Biochemist: How does the starting antibody Fv sit on its target, the aggregation factor core from Dinoroseobacter?

Target: MAIAFEESAPKDRFMIVYTGSCPLGPTEVVVDLDGSDGALVFDVAEGGPGVDVFQPVDVILGAEDIAAISEVKDGDRSVTIRFDRMMPMQHAAFTIDVDDTTGARPTVIAGAEINGAKARVLQAGGGVLEGTFGTDARARVAIPGCLS

Starting design: VH: QVQLQQSDAELVKPGASVKISCKASGYASTDYIMHWAKQKPEQGLEWIGYIRLEKGTTKYNEKFKGKATLTADKSSSTAYMQLNSLTSEDSAVYFCKRQDLSHWGQGTTLTVSS VL: DIQMTQSPASLSVSVGETVTITCRASENAFDLLAWYQQKQGKSPQLLVYAAVELADGVPSRFSGSGSGTQYSLKINSLQSEDFGSYYCQHEYDDTLTFGGGTRLEIK

This is the structural model for those sequences.
């Protein structure tokens, strides 16, 4: 599983790609900003007029493949994306603002400030698999091959 | 393994319509996206559109809107592409491809000849 | 729409040489880039997906690299069966975009 973060306007982006070679059953992907160099938090300020309060995260790719997204409140450090299954080459993307809290005030973050944050993959009947975002703003989570 | 078997080559007259099939054998494919592509002789690949078999959701390349119509039969795991108002410019090999598979259908050659 | 610029359009090389084919995306492709091989009269076959992941059964002399807007396919120690056409493909919002292709010819 590869998870990429990109600083973007008007909101930052996360991309999730399943890079394995066999189908997965129910899968949760967690982006956990705790431990990031920027002490990052999610900033889910109300969007433009007409934005629904129940969806502070905007799915921009693969919406039909996402079963659920956890509610994210301003200042939270984690978001969970649930898939009923994952197929090889499957991908999804969402936007959400992320703030650097190591300065005295909110700033536009650079991608390297996510360094140290975690990506976790949870599967039914399996343990927690974890990867760490590097200075390249990517985390890789090693998924065991096909379970037979 | 899932295999993609396309219908046989077609020779048709201008102005006709044709319906090309792509049958997935193995497990049901209702949760997958089936893409279609066109390749004229000695030319590159051109994306036509997709159908998501479970919901019947479609998306088309603007260039093929009105030319191609994508449908599916979930009970037979078969995707279809109808091409309308055929001209010689529609003569090509047409491929189906599942988003989650490494291999494509074998191709269906369409020849539009007066 | 994202545009994929593939180069070179054709390449004439000898068996045993190393070949590099490139694709440039007009905007960040997020590693959603695949490479296909197509032999004359055959359907395309996947070589690489997710920019760097080798498909099952593909020889290790093939490798993908790159990120952002620049991606490459490398063939080390070219074999006689490697001649044919090569295409990059980007996927975004379930839409496919193909590069213009590279014809790899002997000599």
């Amino acid at each position: 599983m590869a998870i990429a973060f990109e600083e973007s306007a008007p909101k930052d982006r996360f991309m999730i790609v399943y890079t394995g070679s066999c189908p997965l059953g129910p899968t949760e992907v967690v982006v956990d900003l705790d431990g990031s160099d920027g002490a990052l938090v999610f900033d889910v300020a109300e969007g433009g007029p007409g934005v629904d309060v129940f969806q502070p995260v905007d799915v921009i790719l693969g919406a039909e493949d996402i079963a659920a997204i956890s509610e994210v409140k301003d200042g939270d450090r984690s978001v969970t994306i649930r898939f009923d299954r994952m197929m090889p080459m499957q991908h999804a993307a969402f936007t959400i603002d992320v703030d650097d809290t190591t300065g005295a005030r909110p700033t536009v973050i650079a991608g390297a400030e996510i360094n140290g944050a975690k990506a976790r993959v949870l599967q039914a009947g399996g343990g927690v698999l974890e990867g760490t975002f590097g200075t390249d703003a990517r985390a890789r989570v090693a998924i065991p091959g096909c379970l037979s | 393994q899932v295999q993609l078997q396309q219908s046989d080559a077609e020779l048709v007259k201008p102005g006709a319509s044709v319906k090309i099939s792509c049958k997935a054998s193995g497990y049901a494919s209702t949760d997958y996206i089936m893409h279609w592509a066109k390749q004229k002789p000695e030319q590159g690949l051109e994306w036509i559109g997709y159908i998501r078999l479970e919901k019947g959701t479609t998306k088309y390349n603007e260039k093929f809107k009105g030319k191609a119509t994508l449908t599916a039969d979930k009970s037979s795991s078969t995707a279809y592409m109808q091409l309308n108002s055929l001209t010689s410019e529609d003569s090509a090999v047409y491929f189906c491809k599942r988003q989650d598979l490494s291999h494509w259908g074998q191709g269906t050659t369409l020849t539009v000849s007066s | 729409d994202i545009q994929m610029t593939q180069s070179p359009a054709s390449l004439s090389v000898s068996v045993g040489e190393t070949v590099t084919i490139t694709c440039r995306a007009s905007e960040n492709a997020f590693d959603l880039l695949a490479w296909y091989q197509q032999k004359q009269g055959k359907s395309p076959q996947l070589l690489v997906y997710a920019a760097v992941e080798l498909a099952d059964g593909v020889p290790s002399r093939f490798s993908g690299s790159g990120s952002g807007t620049q991606y490459s396919l490398k063939i080390n120690s070219l074999q006689s069966e490697d001649f044919g056409s090569y295409y990059c493909q980007h996927e975004y919002d379930d839409t496919l975009t193909f590069g213009g292709g590279t014809r790899l010819e002997i000599k």

Structural biologist: Every structure and binding effect here is computed rather than measured. Numbering is sequential along each chain; binder residues carry VH or VL, and the others are the target's.

VH D31 forms a salt bridge with R85, and VH R52 pairs with E64 and D65. VL D31 and VL E53 pair with R138 and R140, respectively. Across the target's strands, VL F30 covers E6, R13 and M15, VL L32 meets M15, V17 and H91, and VL E91 also touches H91. VL N28 hydrogen-bonds to E6, while VL Y49 rests against T19 and M89.

Biochemist: Suppose I claim that D to A at VL position 56 makes a better binder. Do you agree?

Structural biologist: I disagree; predicted binding is about equal. The aspartate only grazes S21 and alanine makes no lasting contact, so there seems little to lose. The starting design remains the template, our best so far.

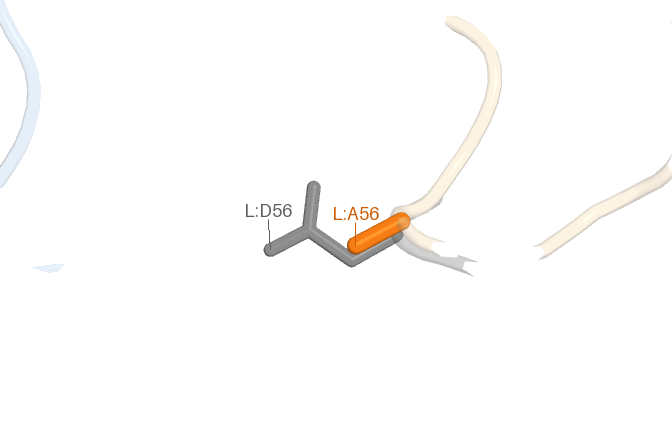
D to A at VL position 56, with the old binder overlaid on the new pose, the old side chain gray and the new orange; target residues, blue elsewhere, are too distant to draw. Dashes in these pictures mark polar contacts in a single prediction; a bond that most other predictions lack is treated as absent in the text.

Biochemist: Is it an improvement to combine D to E at VH position 31, E to K at VH position 54 and L to V at VL position 32?

Structural biologist: No, it's a predicted step backward. VH E31 keeps the R85 salt bridge, and neither residue at VH position 54 steadily engages the target. The shorter VL V32 retains M15 but loses V17 and H91. That may matter, but this round cannot separate the substitutions.

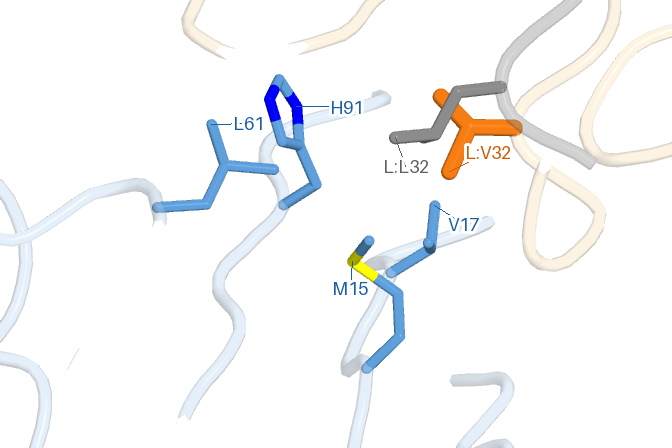
L to V at VL position 32, with target M15, V17, L61 and H91.

Biochemist: Could D to Y at VL position 94 cost some grip?

Structural biologist: No, the predicted grip tightens. Aspartate in this CDR-L3 position only brushes H91, whereas tyrosine lies against both Q90 and H91. Its broad ring probably covers strand surface that the short acid cannot. This becomes the template.

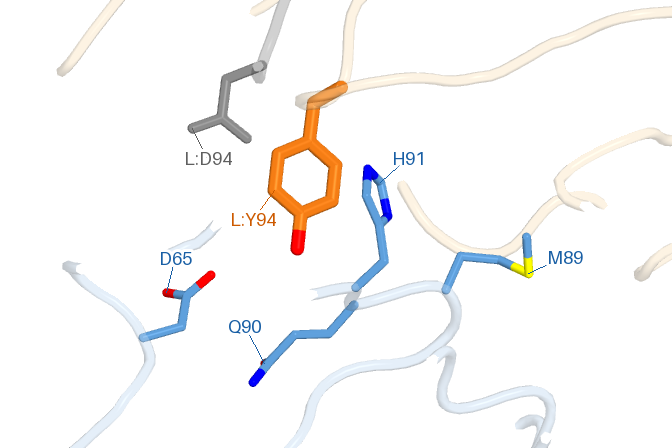
D to Y at VL position 94, with target D65, M89, Q90 and H91.

Biochemist: Does E to V at VL position 91 make it bind more tightly?

Structural biologist: No, modelled binding is essentially unchanged. Either side chain touches H91, suggesting this contact needs no charge. Elsewhere, a salt bridge from VH K55 to E64 appears, while one from VL D31 to R140 goes. Glutamate stays.

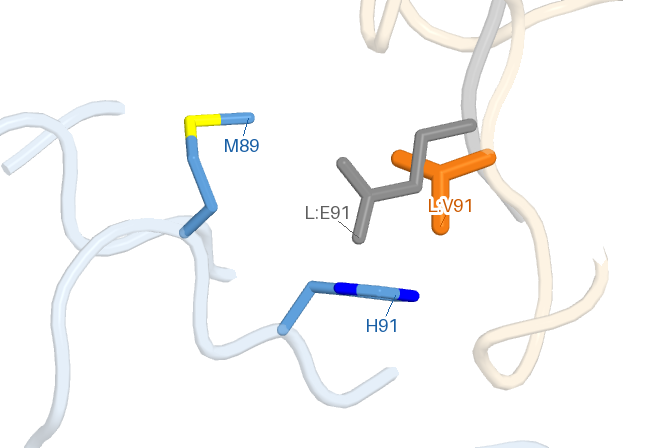
E to V at VL position 91, with target M89 and H91.

Biochemist: Does D to P at VL position 31 give a stronger binder or a weaker one?

Structural biologist: Neither; it is predicted to bind equivalently. Proline gives up the salt bridges to R138 and R140 and touches M15. The pose shifts, bringing VL A50 and VL V52 to R138 and pairing VL E53 with R140, which may compensate. The template stands.

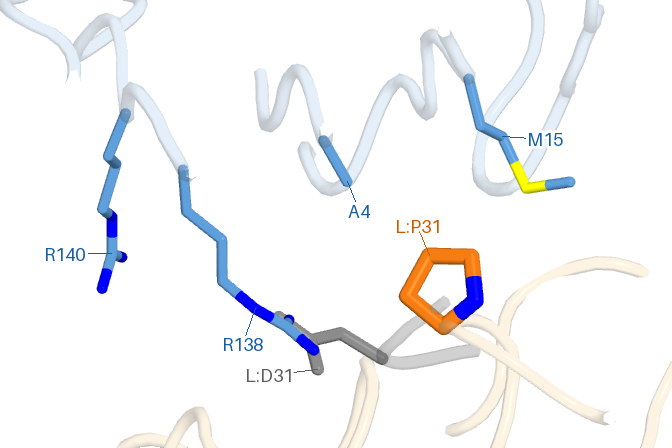
D to P at VL position 31, with target A4, M15, R138 and R140.

Biochemist: Take A to T at VH position 28, Q to S at VH position 99 and D to N at VL position 93. Is binding better or worse?

Structural biologist: Better, by prediction, and all three enter the template. VH position 28 has no stable contact either way. VH S99 loses glutamine's hydrogen bond to the P88 backbone. VL N93 keeps its L61 contact and backbone hydrogen bond to H91, and adds packing against H91. Meanwhile VH T30 bonds to R85, and VH D31 and VH Y32 reach P23, though some VL contacts lapse. CDR-H1 may sit more snugly, but no single substitution earns the credit.

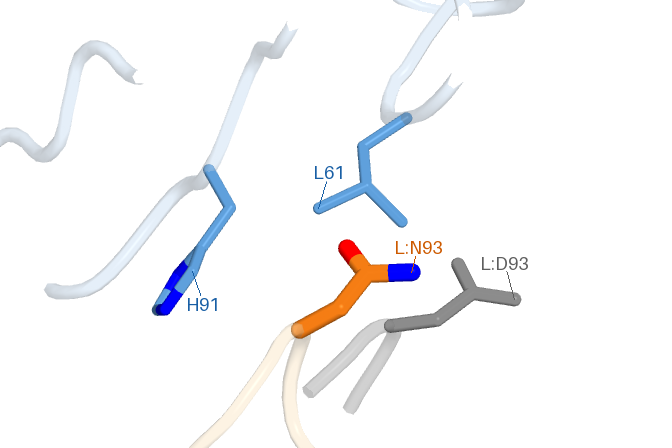
D to N at VL position 93, with target L61 and H91.

Biochemist: On this template, I claim E to V at VL position 91 improves binding. Agree or disagree?

Structural biologist: Disagree; it is predicted to bind worse. Glutamate now lies against M89, while the shorter valine only skims M89 and H91, and VL N93 loses its packing against H91. The substitution was neutral earlier, so the value of reach here apparently depends on the surrounding interface.

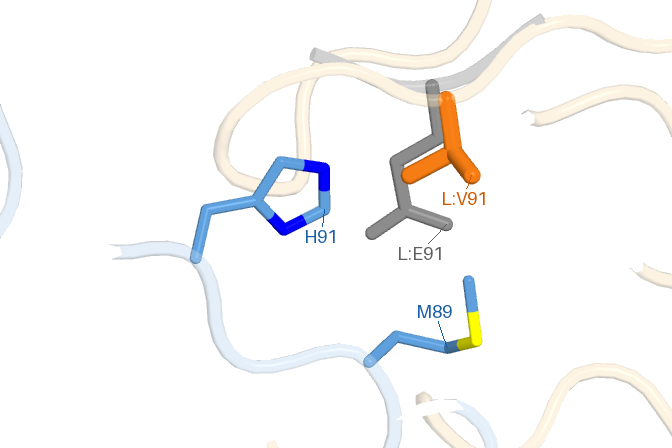
E to V at VL position 91, with target M89 and H91.

Biochemist: Is E to R at VH position 54 an improvement?

Structural biologist: No, it's a large step backward in the prediction. In this template, the CDR-H2 glutamate forms a salt bridge with R85. Arginine puts a positive charge beside that positive residue, and the backbone hydrogen bond from VH T30 to R85 also goes. Turning attraction into repulsion is the likely cause.

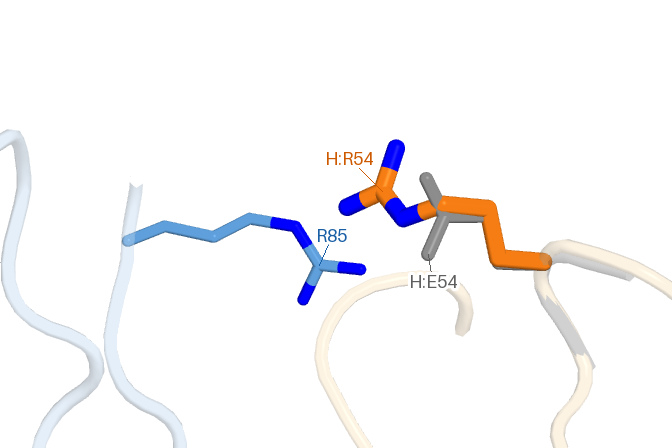
E to R at VH position 54, with target R85.

Biochemist: Could R to A at VH position 52, L to I at VH position 101 and Y to D at VL position 49 together cost some grip?

Structural biologist: Yes, the modelled grip loosens. VH A52 loses the salt bridges to helical E64 and D65 and the contact with M87, although it also removes a positive charge near R85. VH I101, branched differently from leucine, loses M89. VL position 49 only grazes T19 either way. Both VH losses are plausible causes, but neither is isolated.

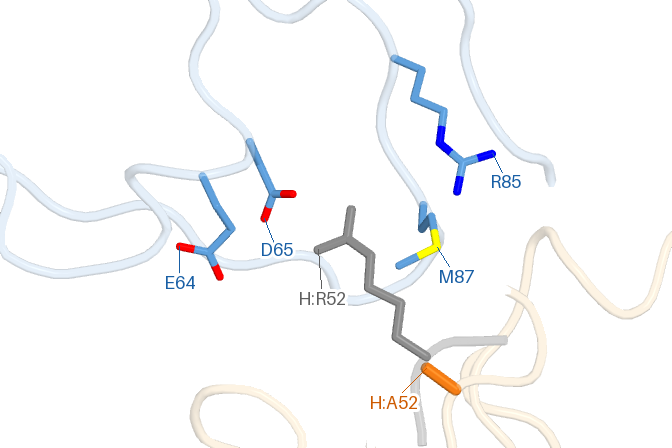
R to A at VH position 52, with target E64, D65, R85 and M87.

Biochemist: With T to P at VL position 95, does it bind more tightly?

Structural biologist: Yes, tighter binding is predicted, and proline joins the template. Neither residue has a persistent target contact, so direct contacts don't explain it. Proline restricts the backbone and might settle CDR-L3 favorably. Elsewhere, VH T57 gains a hydrogen bond to E64 and VH S99 one to the P88 backbone, while VL F30 leaves M15.

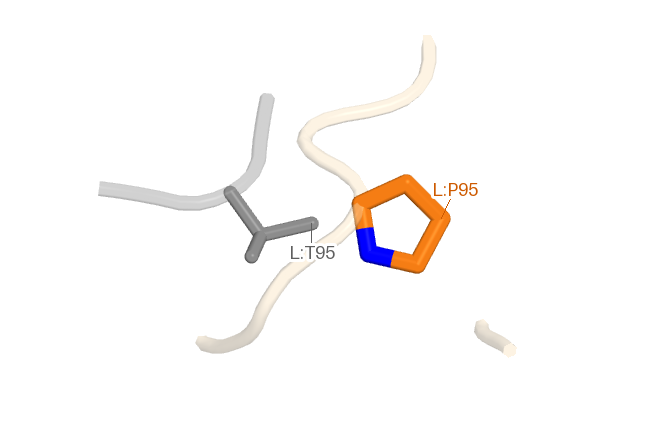
T to P at VL position 95, with the old binder overlaid on the new pose and no target residue near enough to draw.

Biochemist: Which describes F to I at VL position 30, stronger or weaker?

Structural biologist: A weaker binder, as computed. The CDR-L1 phenylalanine spans A4, E6 and R138. Isoleucine misses E6, and VL N93 loses M15 too. Hydrophobicity alone seems insufficient where a flat ring can cover more surface.

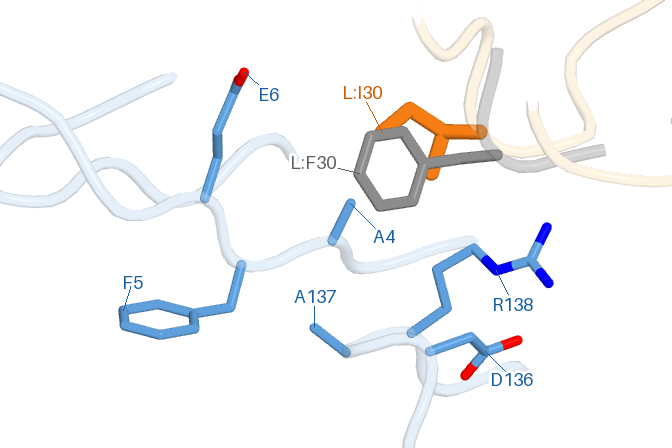
F to I at VL position 30, with target residues including A4, E6 and R138.

Biochemist: Tell me whether L to V at VL position 32, alone, leaves binding better or worse.

Structural biologist: Neither; predicted binding looks about equal, and leucine stays. It rests on V17, whereas valine lightly brushes A2, V17, T19 and M89. This template tolerates the smaller residue, which cautions against blaming valine alone for the earlier combined result.

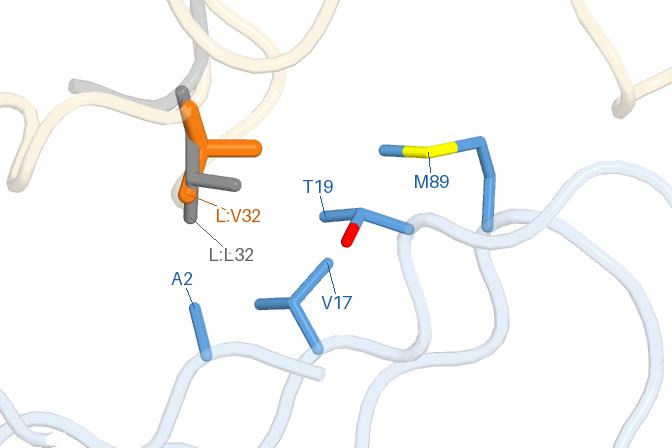
L to V at VL position 32, with target A2, V17, T19 and M89.

Biochemist: My claim is that D to V at VH position 31, K to G at VH position 55 and A to N at VL position 50 make a better binder. Agreed?

Structural biologist: No; predicted binding is far worse. In the template, VH D31 touches P23 and pairs with R85, while the other two lack steady contacts. Valine cannot form that salt bridge, but the variant cannot be placed reliably, so the cause remains uncertain.

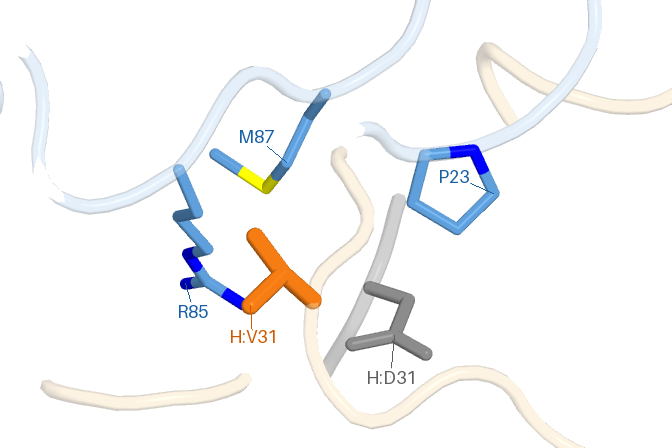
D to V at VH position 31, overlaid on the earlier pose, with target P23, R85 and M87.

Biochemist: Is V to D at VL position 52 an improvement?

Structural biologist: No, it's computed to be on par. Valine has no regular partner, and aspartate gains a salt bridge to R140, as does VL E53. But VL D31 loses its own, so R140 may simply be exchanging partners. Valine stays.

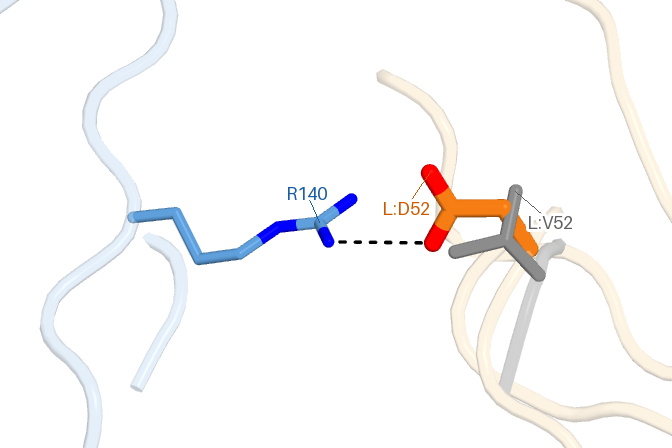
V to D at VL position 52, with target R140.

Biochemist: Could the reversal, N to D at VL position 93, cost some grip?

Structural biologist: No, the expected grip stays as before. Both residues touch M15. Aspartate adds a salt bridge to R13, while R140 switches from VL D31 to VL E53. Asparagine remains in the template but appears dispensable here.

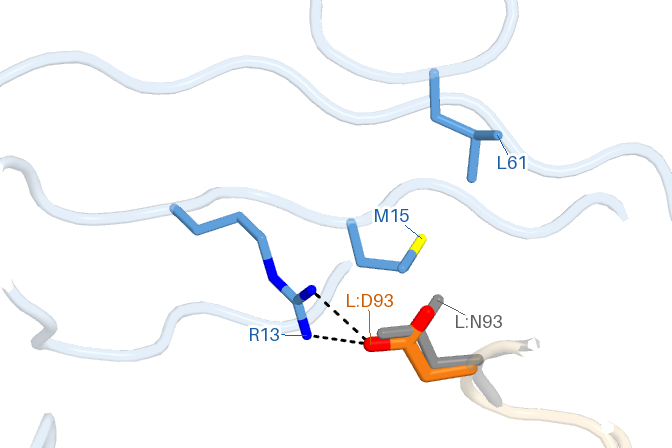
N to D at VL position 93, with target R13, M15 and L61.

Biochemist: Does it bind more tightly with D to Q at VH position 31, F to Y at VL position 30 and D to Y at VL position 31?

Structural biologist: No; modelled binding is far weaker. This removes acids paired with R85, R138 and R140 and adds a hydroxyl to the ring over A4 and E6. Lost charge pairing on both chains could explain it, but there is no trustworthy pose to show the new contacts.

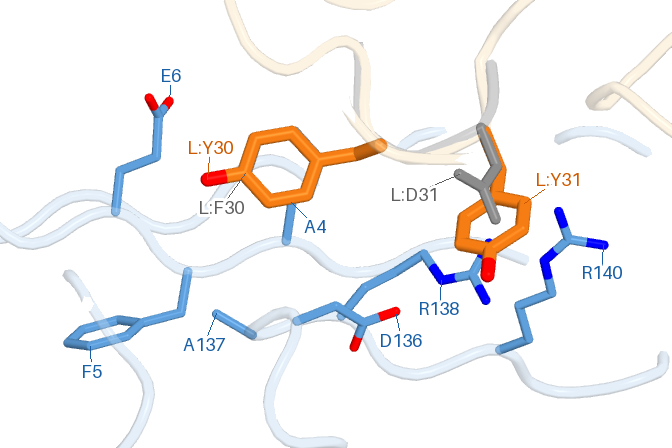
F to Y at VL position 30 and D to Y at VL position 31, overlaid on the earlier pose, with target residues including A4, E6, R138 and R140.

Biochemist: Is the binder stronger or weaker with I to L at VH position 33?

Structural biologist: Neither; the predictions are equivalent. Both isomers nestle against M87, which seems to accept either hydrophobic shape. Isoleucine stays.

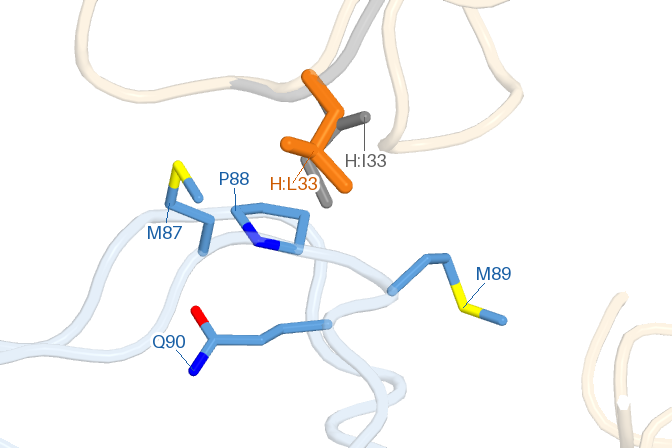
I to L at VH position 33, with target M87, P88, M89 and Q90.

Biochemist: Which design is best overall?

Structural biologist: The one carrying VH T28, VH S99, VL N93, VL Y94 and VL P95. It is predicted to bind far better than the start, with a confidently modelled interface.

Final design: VH: QVQLQQSDAELVKPGASVKISCKASGYTSTDYIMHWAKQKPEQGLEWIGYIRLEKGTTKYNEKFKGKATLTADKSSSTAYMQLNSLTSEDSAVYFCKRSDLSHWGQGTTLTVSS VL: DIQMTQSPASLSVSVGETVTITCRASENAFDLLAWYQQKQGKSPQLLVYAAVELADGVPSRFSGSGSGTQYSLKINSLQSEDFGSYYCQHEYNYPLTFGGGTRLEIK

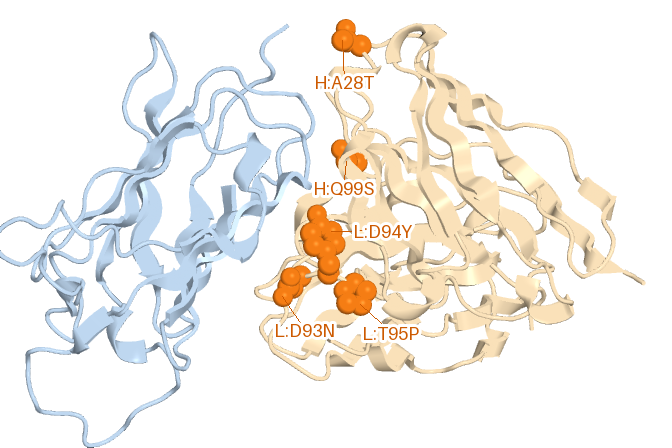
The whole final complex, with the target pale blue, the binder pale orange and side chains that differ from the start as orange spheres.

Biochemist: So what does this target want from a binder?

Structural biologist: The predictions favor acids facing its arginines: VH D31 and VH E54 at R85, and VL D31 at R138 and R140, although neighbors can apparently cover for that last acid. Basic VH R52 complements the E64 and D65 patch.

They also favor aromatic rings over the strands, with VL F30 on A4, E6 and R138 and VL Y94 on L61 and H91, followed by proline at VL position 95. The methionines take nonpolar contact, M87 from isoleucine or leucine at VH position 33, and M89 from VH L101 and the long side chain of VL E91.

They argue against a positive charge at VH position 54, replacing the VL F30 ring with isoleucine, shortening VL E91 once it reaches M89, and combinations that strip away established salt bridges. Extra acids near R140 or R13 bring no predicted gain.